# Designing a minibinder for the archaeal transcription regulator TrmB N-terminal domain-containing protein

Target sequence: MSVSPLGKLIRGSASCSDLISCLYALNSTEIDIFFSLYGMEEITLERLSTAAGRDKSTIHRILEKLVSAGLCFKDTKAMEKGGFRNIYYTISPEKLIEKITYDAEKISEGLNSALKQFPENFASRTGLRKVI

Starting binder: SSDLSSAQLIAEARSLAQKLRDVVRERRRSGERGDEEEDEYLEYLADEIDEALGEYQRNPGYREQLEEIIELAEQALQ

Computed backbone of the complex, before any changes:
Amino acid sequence: MSVSPLGKLIRGSASCSDLISCLYALNSTEIDIFFSLYGMEEITLERLSTAAGRDKSTIHRILEKLVSAGLCFKDTKAMEKGGFRNIYYTISPEKLIEKITYDAEKISEGLNSALKQFPENFASRTGLRKVI
Amino acid sequence: SSDLSSAQLIAEARSLAQKLRDVVRERRRSGERGDEEEDEYLEYLADEIDEALGEYQRNPGYREQLEEIIELAEQALQ
Repeated sequence: MSVSPLGKLIRGSASCSDLISCLYALNSTEIDIFFSLYGMEEITLERLSTAAGRDKSTIHRILEKLVSAGLCFKDTKAMEKGGFRNIYYTISPEKLIEKITYDAEKISEGLNSALKQFPENFASRTGLRKVI
Repeated sequence: SSDLSSAQLIAEARSLAQKLRDVVRERRRSGERGDEEEDEYLEYLADEIDEALGEYQRNPGYREQLEEIIELAEQALQ
């Protein structure tokens, strides 16, 4: 059994990959794709699919997940013949550090709030009367 | 493919969007928990096909974009 990113974080042994994986629910493949983006000049679905050796649908899902998490951004360009194509770009390292710091603080606040409510929520869910 | 008539492309797009939604519906009936993220992506693709199809019907210049989303959906169902 491998130690999860969350488990490594609790033990104080998390890498930067483990931290990002934990905060944004990314699996090992998604993390590898995310870091590979910093080596690319222009990120398109076709180029990334070729570079990663994965089909376009897998890469598209991963890119959209990264966009949803705010780790990647999509710019839609009009084509000469009409229609559109998407160009992606990564969050800058400076902005990534700011984002991670903010998101970790918000997660900590959410955990504390959830912990305060846990006895009542657990009792309500299970029907057990003694919550303290 | 790029060789389809407009009517054939429209029919393929509609059929594929329905197939994506049917696959998700059946998976949720089976209770397969590990597939929920994939199921959400398939529903997203079905919605994207509908949107791209609408754009194509208003402006044939969007043919390539519709064909790309169809390709993505076909790969996702493999």

Every structure and binding outcome here is computed, and nothing has been measured.

## 1. Tyr62Lys + Gln65Arg + Leu72Ile

Problem: How does the binder fare with Tyr62Lys + Gln65Arg + Leu72Ile?

Solution: About equally, by prediction. Neither the start nor this third-helix variant docks convincingly, so there are no contacts to compare. The start remains the running best.

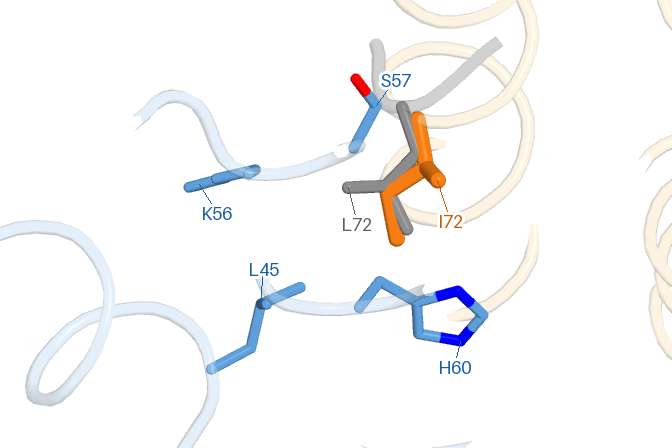
Leu72Ile near target Lys56, Ser57 and His60, with the old side chain gray, the new one orange and target residues blue. Only one of the repeated predictions is pictured each time, with dashes for its possible hydrogen bonds; some don't hold up in repeat predictions, and the text doesn't count them.

## 2. Leu72Val + Gln75Glu

Problem: Is Leu72Val + Gln75Glu worth synthesizing, judging by predicted affinity?

Solution: Likely yes, as predicted binding improves greatly. A well-defined complex appears, with Val72 against target Ser57 and His60. Glu75 hydrogen-bonds to the backbone of target Lys56 and Ser57, despite the like charge of nearby Asp55.

These target residues begin a helix, where exposed backbone NH groups typically welcome a carboxylate, and compact valine may let the binder sit close. Neither change is tested alone; both enter the running best.

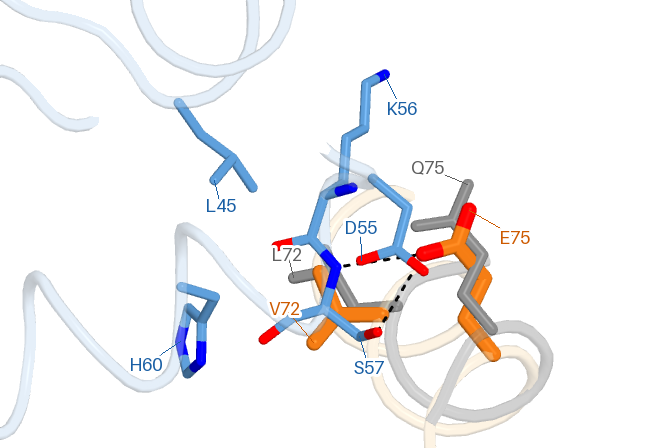
Leu72Val + Gln75Glu with target Asp55, Lys56, Ser57 and His60.

## 3. Tyr62Ala + Glu64Pro + Val72Met

Problem: What does Tyr62Ala + Glu64Pro + Val72Met do to binding?

Solution: Decline, and the predicted drop is steep. The binder no longer docks reliably. Alanine removes the ring that lay against target Phe84, proline may distort the third helix, and methionine may crowd target Ser57 and His60. Any could be responsible.

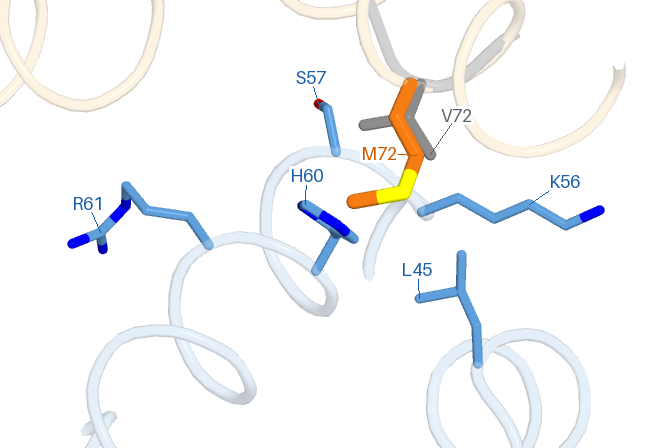
Val72Met overlaid on the earlier pose, near target Ser57 and His60.

## 4. Glu48Lys + Glu68Ala + Glu71Arg

Problem: Does Glu48Lys + Glu68Ala + Glu71Arg weaken predicted binding?

Solution: Yes, severely in the prediction, which leaves the binder's placement uncertain. Glu48, on the second helix, formed a salt bridge with target Lys74, and Glu71 another with target Lys56. Reversing their charges plausibly turns attraction into repulsion, while Ala68 shortens a side chain that touched target Leu45.

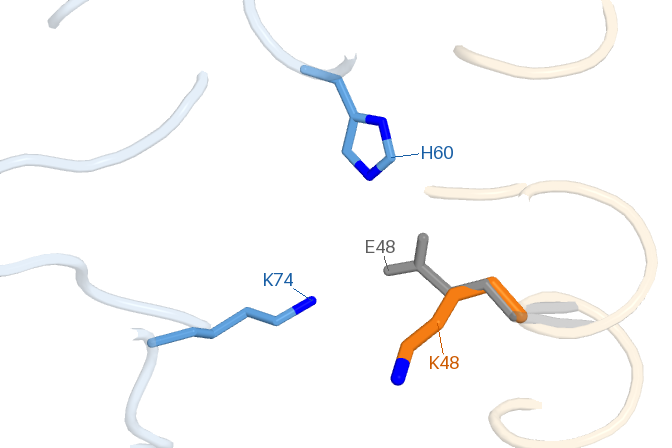
Glu48Lys overlaid on the earlier pose, near target His60 and Lys74.

## 5. Glu75Arg + Ala76Val

Problem: Should I expect Glu75Arg + Ala76Val to boost binding?

Solution: No, expect a large decline, with no dependable docking. Arginine might seem a good partner for target Asp55, but it cannot accept backbone hydrogen bonds as Glu75 did. Val76 also adds bulk where alanine only grazed target Ser57.

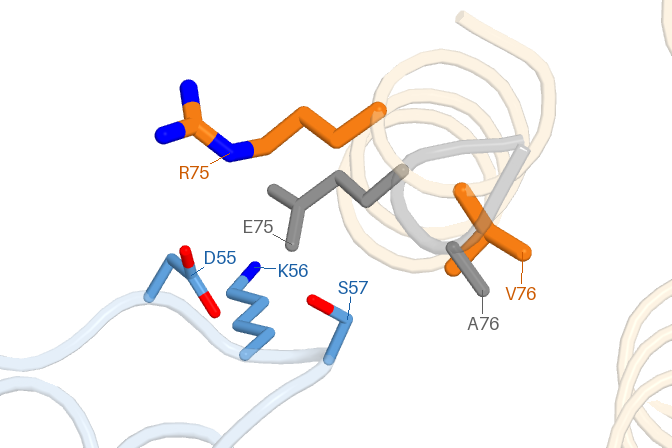
Glu75Arg + Ala76Val with target Asp55, Lys56 and Ser57.

## 6. Gln65Met + Glu71Lys + Val72Met

Problem: Is binding preserved, improved or reduced following Gln65Met + Glu71Lys + Val72Met?

Solution: Sharply reduced, by prediction, and the pose is unresolved. Met65 gives up glutamine's hydrogen bond to target Asn86, Lys71 puts positive charge where target Lys56 had an acidic partner, and Met72 again enlarges a packed side chain. Their effects cannot be separated.

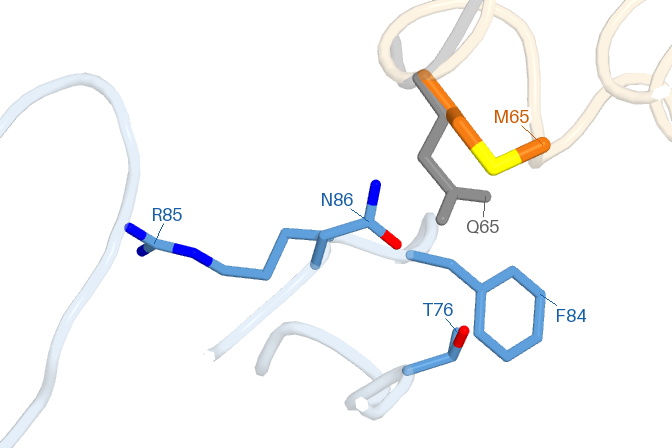
Gln65Met overlaid on the earlier pose, near target Phe84, Arg85 and Asn86.

## 7. Glu48Arg + Asn59Val + Glu75Arg

Problem: How does Glu48Arg + Asn59Val + Glu75Arg compare with the running best?

Solution: It is predicted to fare far worse, without settling into a clear position. Loop residue Asn59 only brushed target Phe84, so the likelier causes are losing the acids that engaged target Lys74 and the backbone of Lys56 and Ser57.

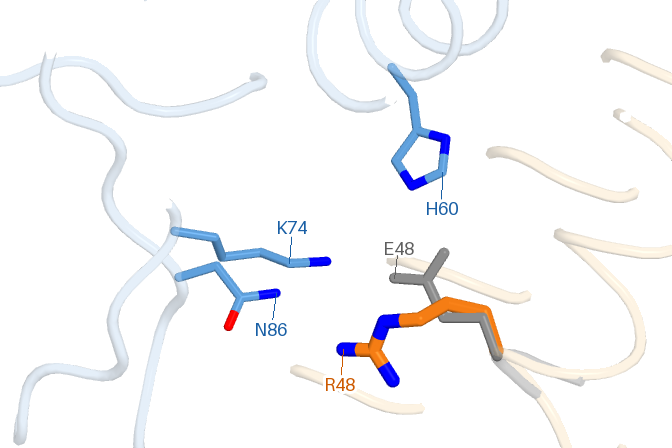
Glu48Arg overlaid on the earlier pose, near target His60 and Lys74.

## 8. Tyr41Phe + Leu45Phe

Problem: Is Tyr41Phe + Leu45Phe worth making if my goal is higher predicted affinity?

Solution: No, it is predicted to bind much worse. Tyr41, on the second helix, hydrogen-bonded to target His60 and the Ser57 backbone. Phenylalanine still packs against the target but lacks the hydroxyl for those bonds.

Phe45 presses on target Ser57 and His60, binder Tyr44 shifts from target Glu64 to His60 and Arg61, and binder Glu48 loses its bonds to target His60 and Lys74. Extra aromatic contact apparently cannot replace this polar network.

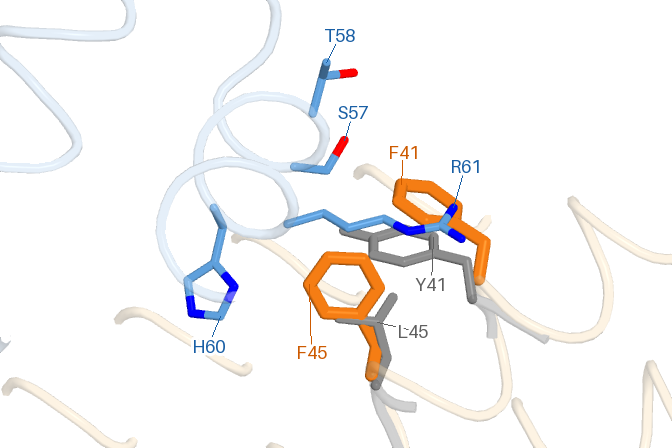
Tyr41Phe + Leu45Phe near target Ser57, His60 and Arg61, with the old binder overlaid on the new pose.

## 9. Glu37Ala + Tyr41Asn + Glu48Gln

Problem: What is the consequence of Glu37Ala + Tyr41Asn + Glu48Gln?

Solution: Decline, according to the prediction. Ala37 forfeits a salt bridge with target Lys65, and the shorter Asn41 contacts only target Arg61. Gln48 keeps the hydrogen bond to target His60 but, being neutral, loses the Lys74 salt bridge. Trial 2 remains the running best.

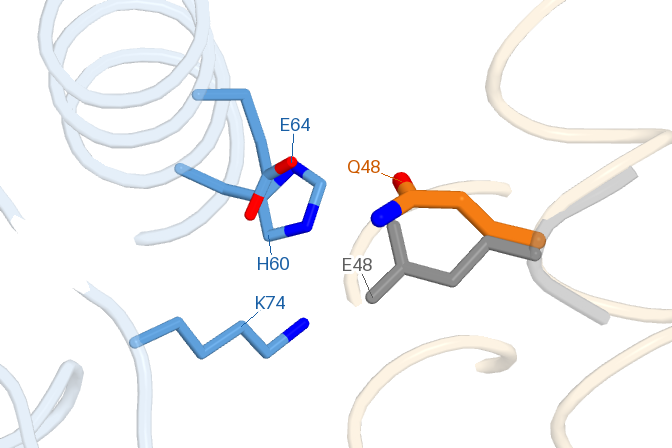
Glu48Gln with target His60, Glu64 and Lys74.

## 10. Gln65Leu

Problem: Does Gln65Leu weaken modelled binding?

Solution: No, it strengthens predicted binding and joins the running best. Glutamine lay against target Phe84 and Arg85 and hydrogen-bonded to Asn86; leucine only skims these and Thr76. Binder Tyr44 gains a hydrogen bond to target Lys74, while binder Ile69 leaves target His60.

The contacts do not fully explain the gain. Leucine may be easier to bury against these strands, and it favors helices.

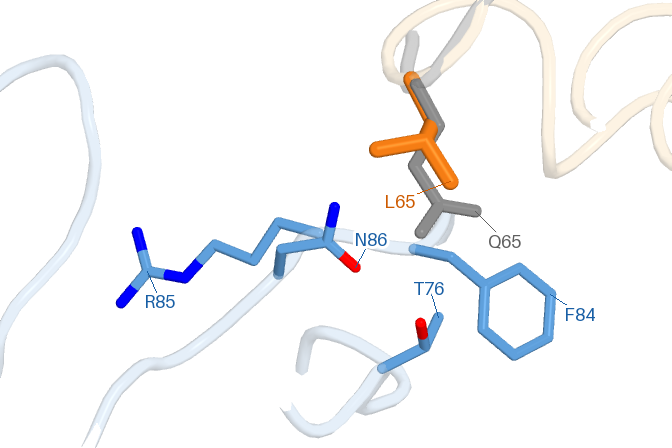
Gln65Leu with target Thr76, Phe84, Arg85 and Asn86.

## 11. Gly61Lys

Problem: Should I expect Gly61Lys to boost binding?

Solution: No, expect a steep decline, with docking now uncertain. Gly61, early in the third helix, made a backbone-to-backbone hydrogen bond with target Phe84. A side chain may hinder that close approach in this particular design.

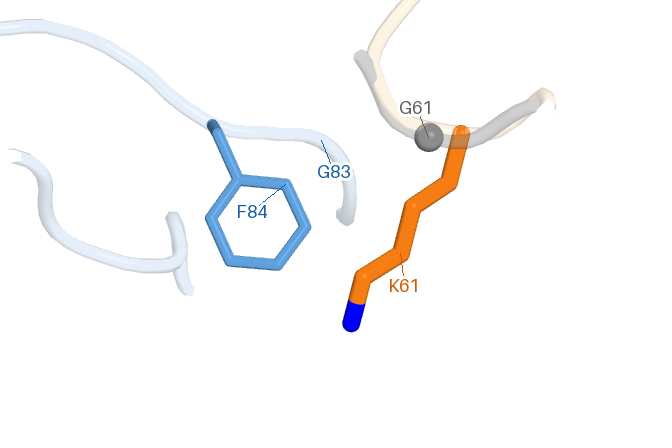
Gly61Lys overlaid on the earlier pose, near target Gly83 and Phe84.

## 12. Ser6Pro + Asp39Leu + Glu55Lys

Problem: Does Ser6Pro + Asp39Leu + Glu55Lys preserve, improve or reduce binding?

Solution: It improves predicted binding, and all three changes enter the running best. None of the original residues steadily contacted the target, and now only Lys55 brushes target Thr76. Binder Glu75 also nestles against target Asp55 and Ser57. The cause is unclear and may be indirect, through the binder's fold or charge.

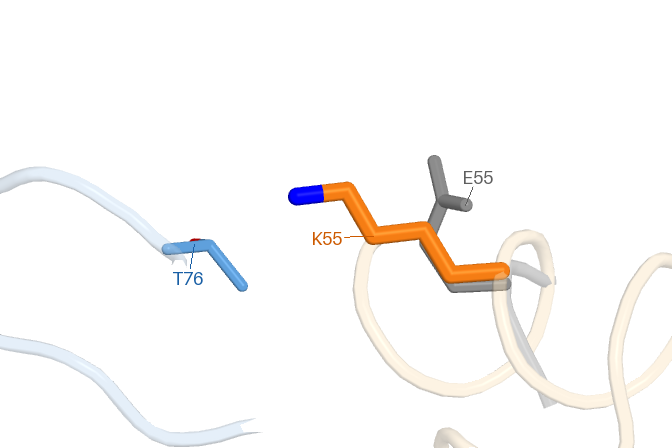
Glu55Lys with target Thr76.

## 13. Leu65Ser

Problem: How does Leu65Ser fare against the running best?

Solution: Far worse, by prediction. Leu65 rests on target Arg85 in the running best, whereas serine just grazes Phe84, and binder Tyr44 loses its bond to target Lys74. Alongside trial 10, this suggests the position needs some bulk, preferably nonpolar.

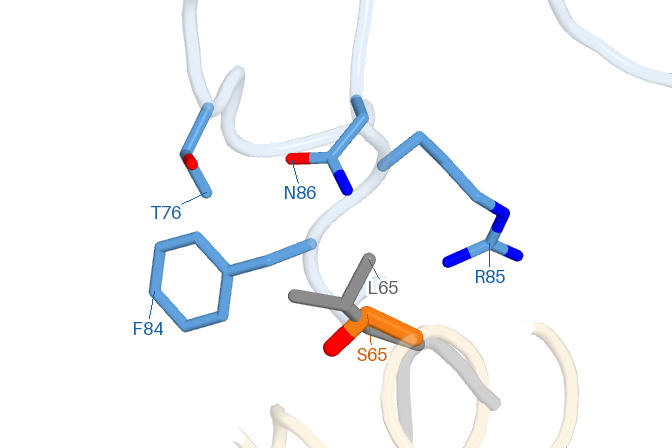
Leu65Ser with target Thr76, Phe84, Arg85 and Asn86.

## 14. Glu12Lys + Ile69Tyr

Problem: Is Glu12Lys + Ile69Tyr worth synthesizing, going by computed affinity?

Solution: Probably not; predicted binding looks unchanged, so the running best stays. Position 12 has no steady target contact either way. Unlike isoleucine, Tyr69 reaches target His60 and hydrogen-bonds to Asn86, and binder Glu71 leans on target Lys56. However, binder Glu48 loses its bond to target His60 and Leu65 leaves target Arg85, so gains and losses may cancel.

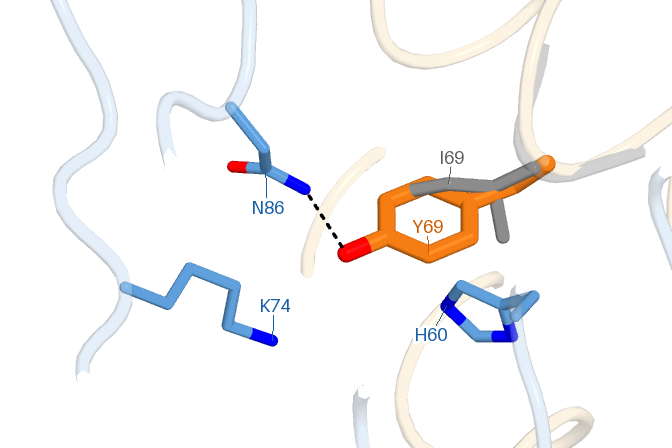
Ile69Tyr with target His60, Lys74 and Asn86.

## 15. Glu32Asp + Gly61Lys + Ile69Tyr

Problem: What effect does Glu32Asp + Gly61Lys + Ile69Tyr have on binding?

Solution: None, by prediction. Loop position 32 stays off the interface, and Tyr69 bonds to target Asn86, with the same losses at binder Glu48 and Leu65. Lys61 keeps the backbone bond to target Phe84 and adds packing there. The contrast with trial 11 could reflect Tyr69 or the changes from trial 12.

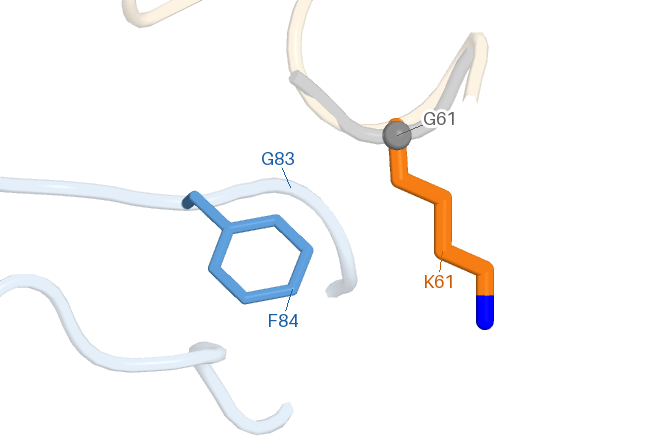
Gly61Lys with target Gly83 and Phe84.

## 16. Lys19Arg + Gly61Lys + Ile69Tyr

Problem: Does Lys19Arg + Gly61Lys + Ile69Tyr weaken predicted binding?

Solution: No, modelled binding looks unaffected. Position 19, on the first helix, makes no lasting target contact. Lys61 and Tyr69 again engage target Phe84 and Asn86, while binder Glu48 releases target His60 and Glu75 loses its packing against target Asp55.

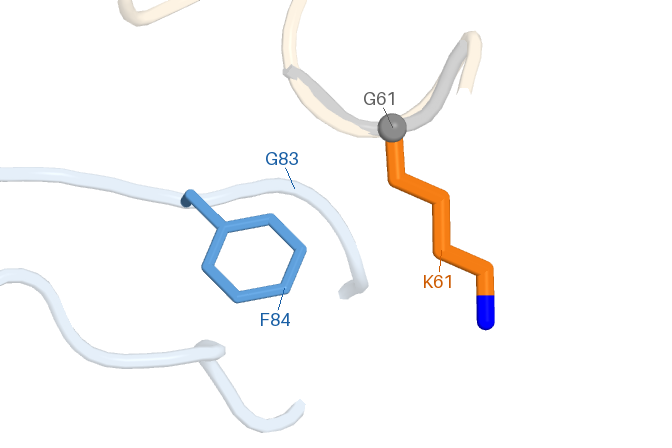
Gly61Lys beside target Gly83 and Phe84.

## 17. Glu51Leu + Gly61Lys + Ile69Tyr

Problem: Should I expect Glu51Leu + Gly61Lys + Ile69Tyr to boost binding?

Solution: No, expect about the same. Neither residue at position 51 holds the target. Lys61 meets target Phe84 and Tyr69 meets target His60 and Asn86. Binder Glu64 replaces Leu65 against target Arg85, and Glu48 again loses its bond to target His60.

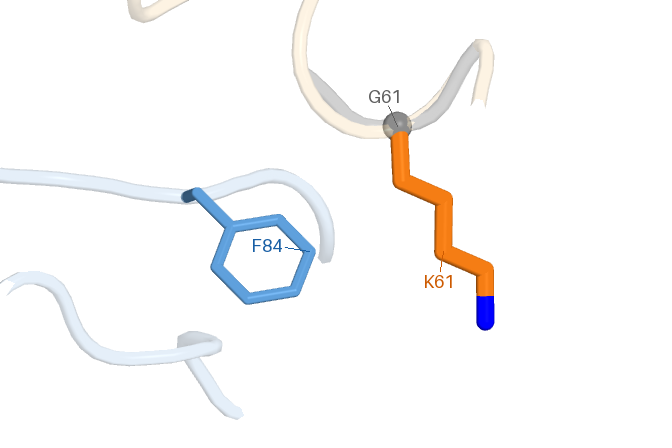
Gly61Lys with target Phe84.

## 18. Gly61Lys + Ile69Tyr

Problem: Is binding preserved, improved or reduced following Gly61Lys + Ile69Tyr?

Solution: Preserved, by prediction, so the pair is not adopted. It repeats the contacts with target Phe84 and Asn86 and the loss of binder Glu48's bond to target His60. The additional changes at 32, 19 and 51 therefore seem to matter little.

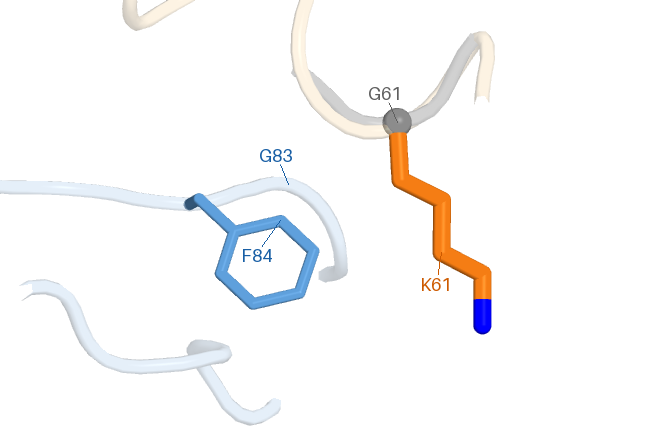
Gly61Lys next to target Gly83 and Phe84.

## What this target wants

The best design comes from trial 12 and is predicted to bind far better than the start. It carries Ser6Pro + Asp39Leu + Glu55Lys + Gln65Leu + Leu72Val + Gln75Glu.

Final binder: SSDLSPAQLIAEARSLAQKLRDVVRERRRSGERGDEEELEYLEYLADEIDEALGKYQRNPGYRELLEEIIEVAEEALQ

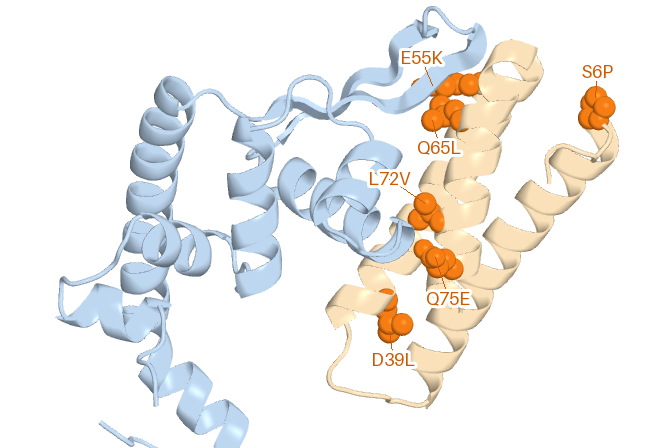
The final complex, with the target pale blue, the binder pale orange and side chains that differ from the start as orange spheres.

The predictions favor an interface built from the binder's second and third helices, though many positions are tested only in combination. Binder glutamates at 37, 48, 64 and 71 pair with target Lys65, Lys74, Arg85 and Lys56, respectively, and Glu75 accepts hydrogen bonds from the backbone of target Lys56 and Ser57. Binder Tyr41 bonds to target Ser57 and His60, and Tyr44 to target Glu64 and Lys74.

For packing, they favor compact Val72 against target Ser57 and His60, Leu65 against target Arg85, Tyr62 against target Phe84 and Glu68 against target Leu45. Glycine is the safer choice at binder position 61, with lysine tolerated only in the later designs carrying Tyr69.

They disfavor serine at binder position 65 and designs that put positive charge at 48, 71 or 75, enlarge Val72 or replace Tyr41.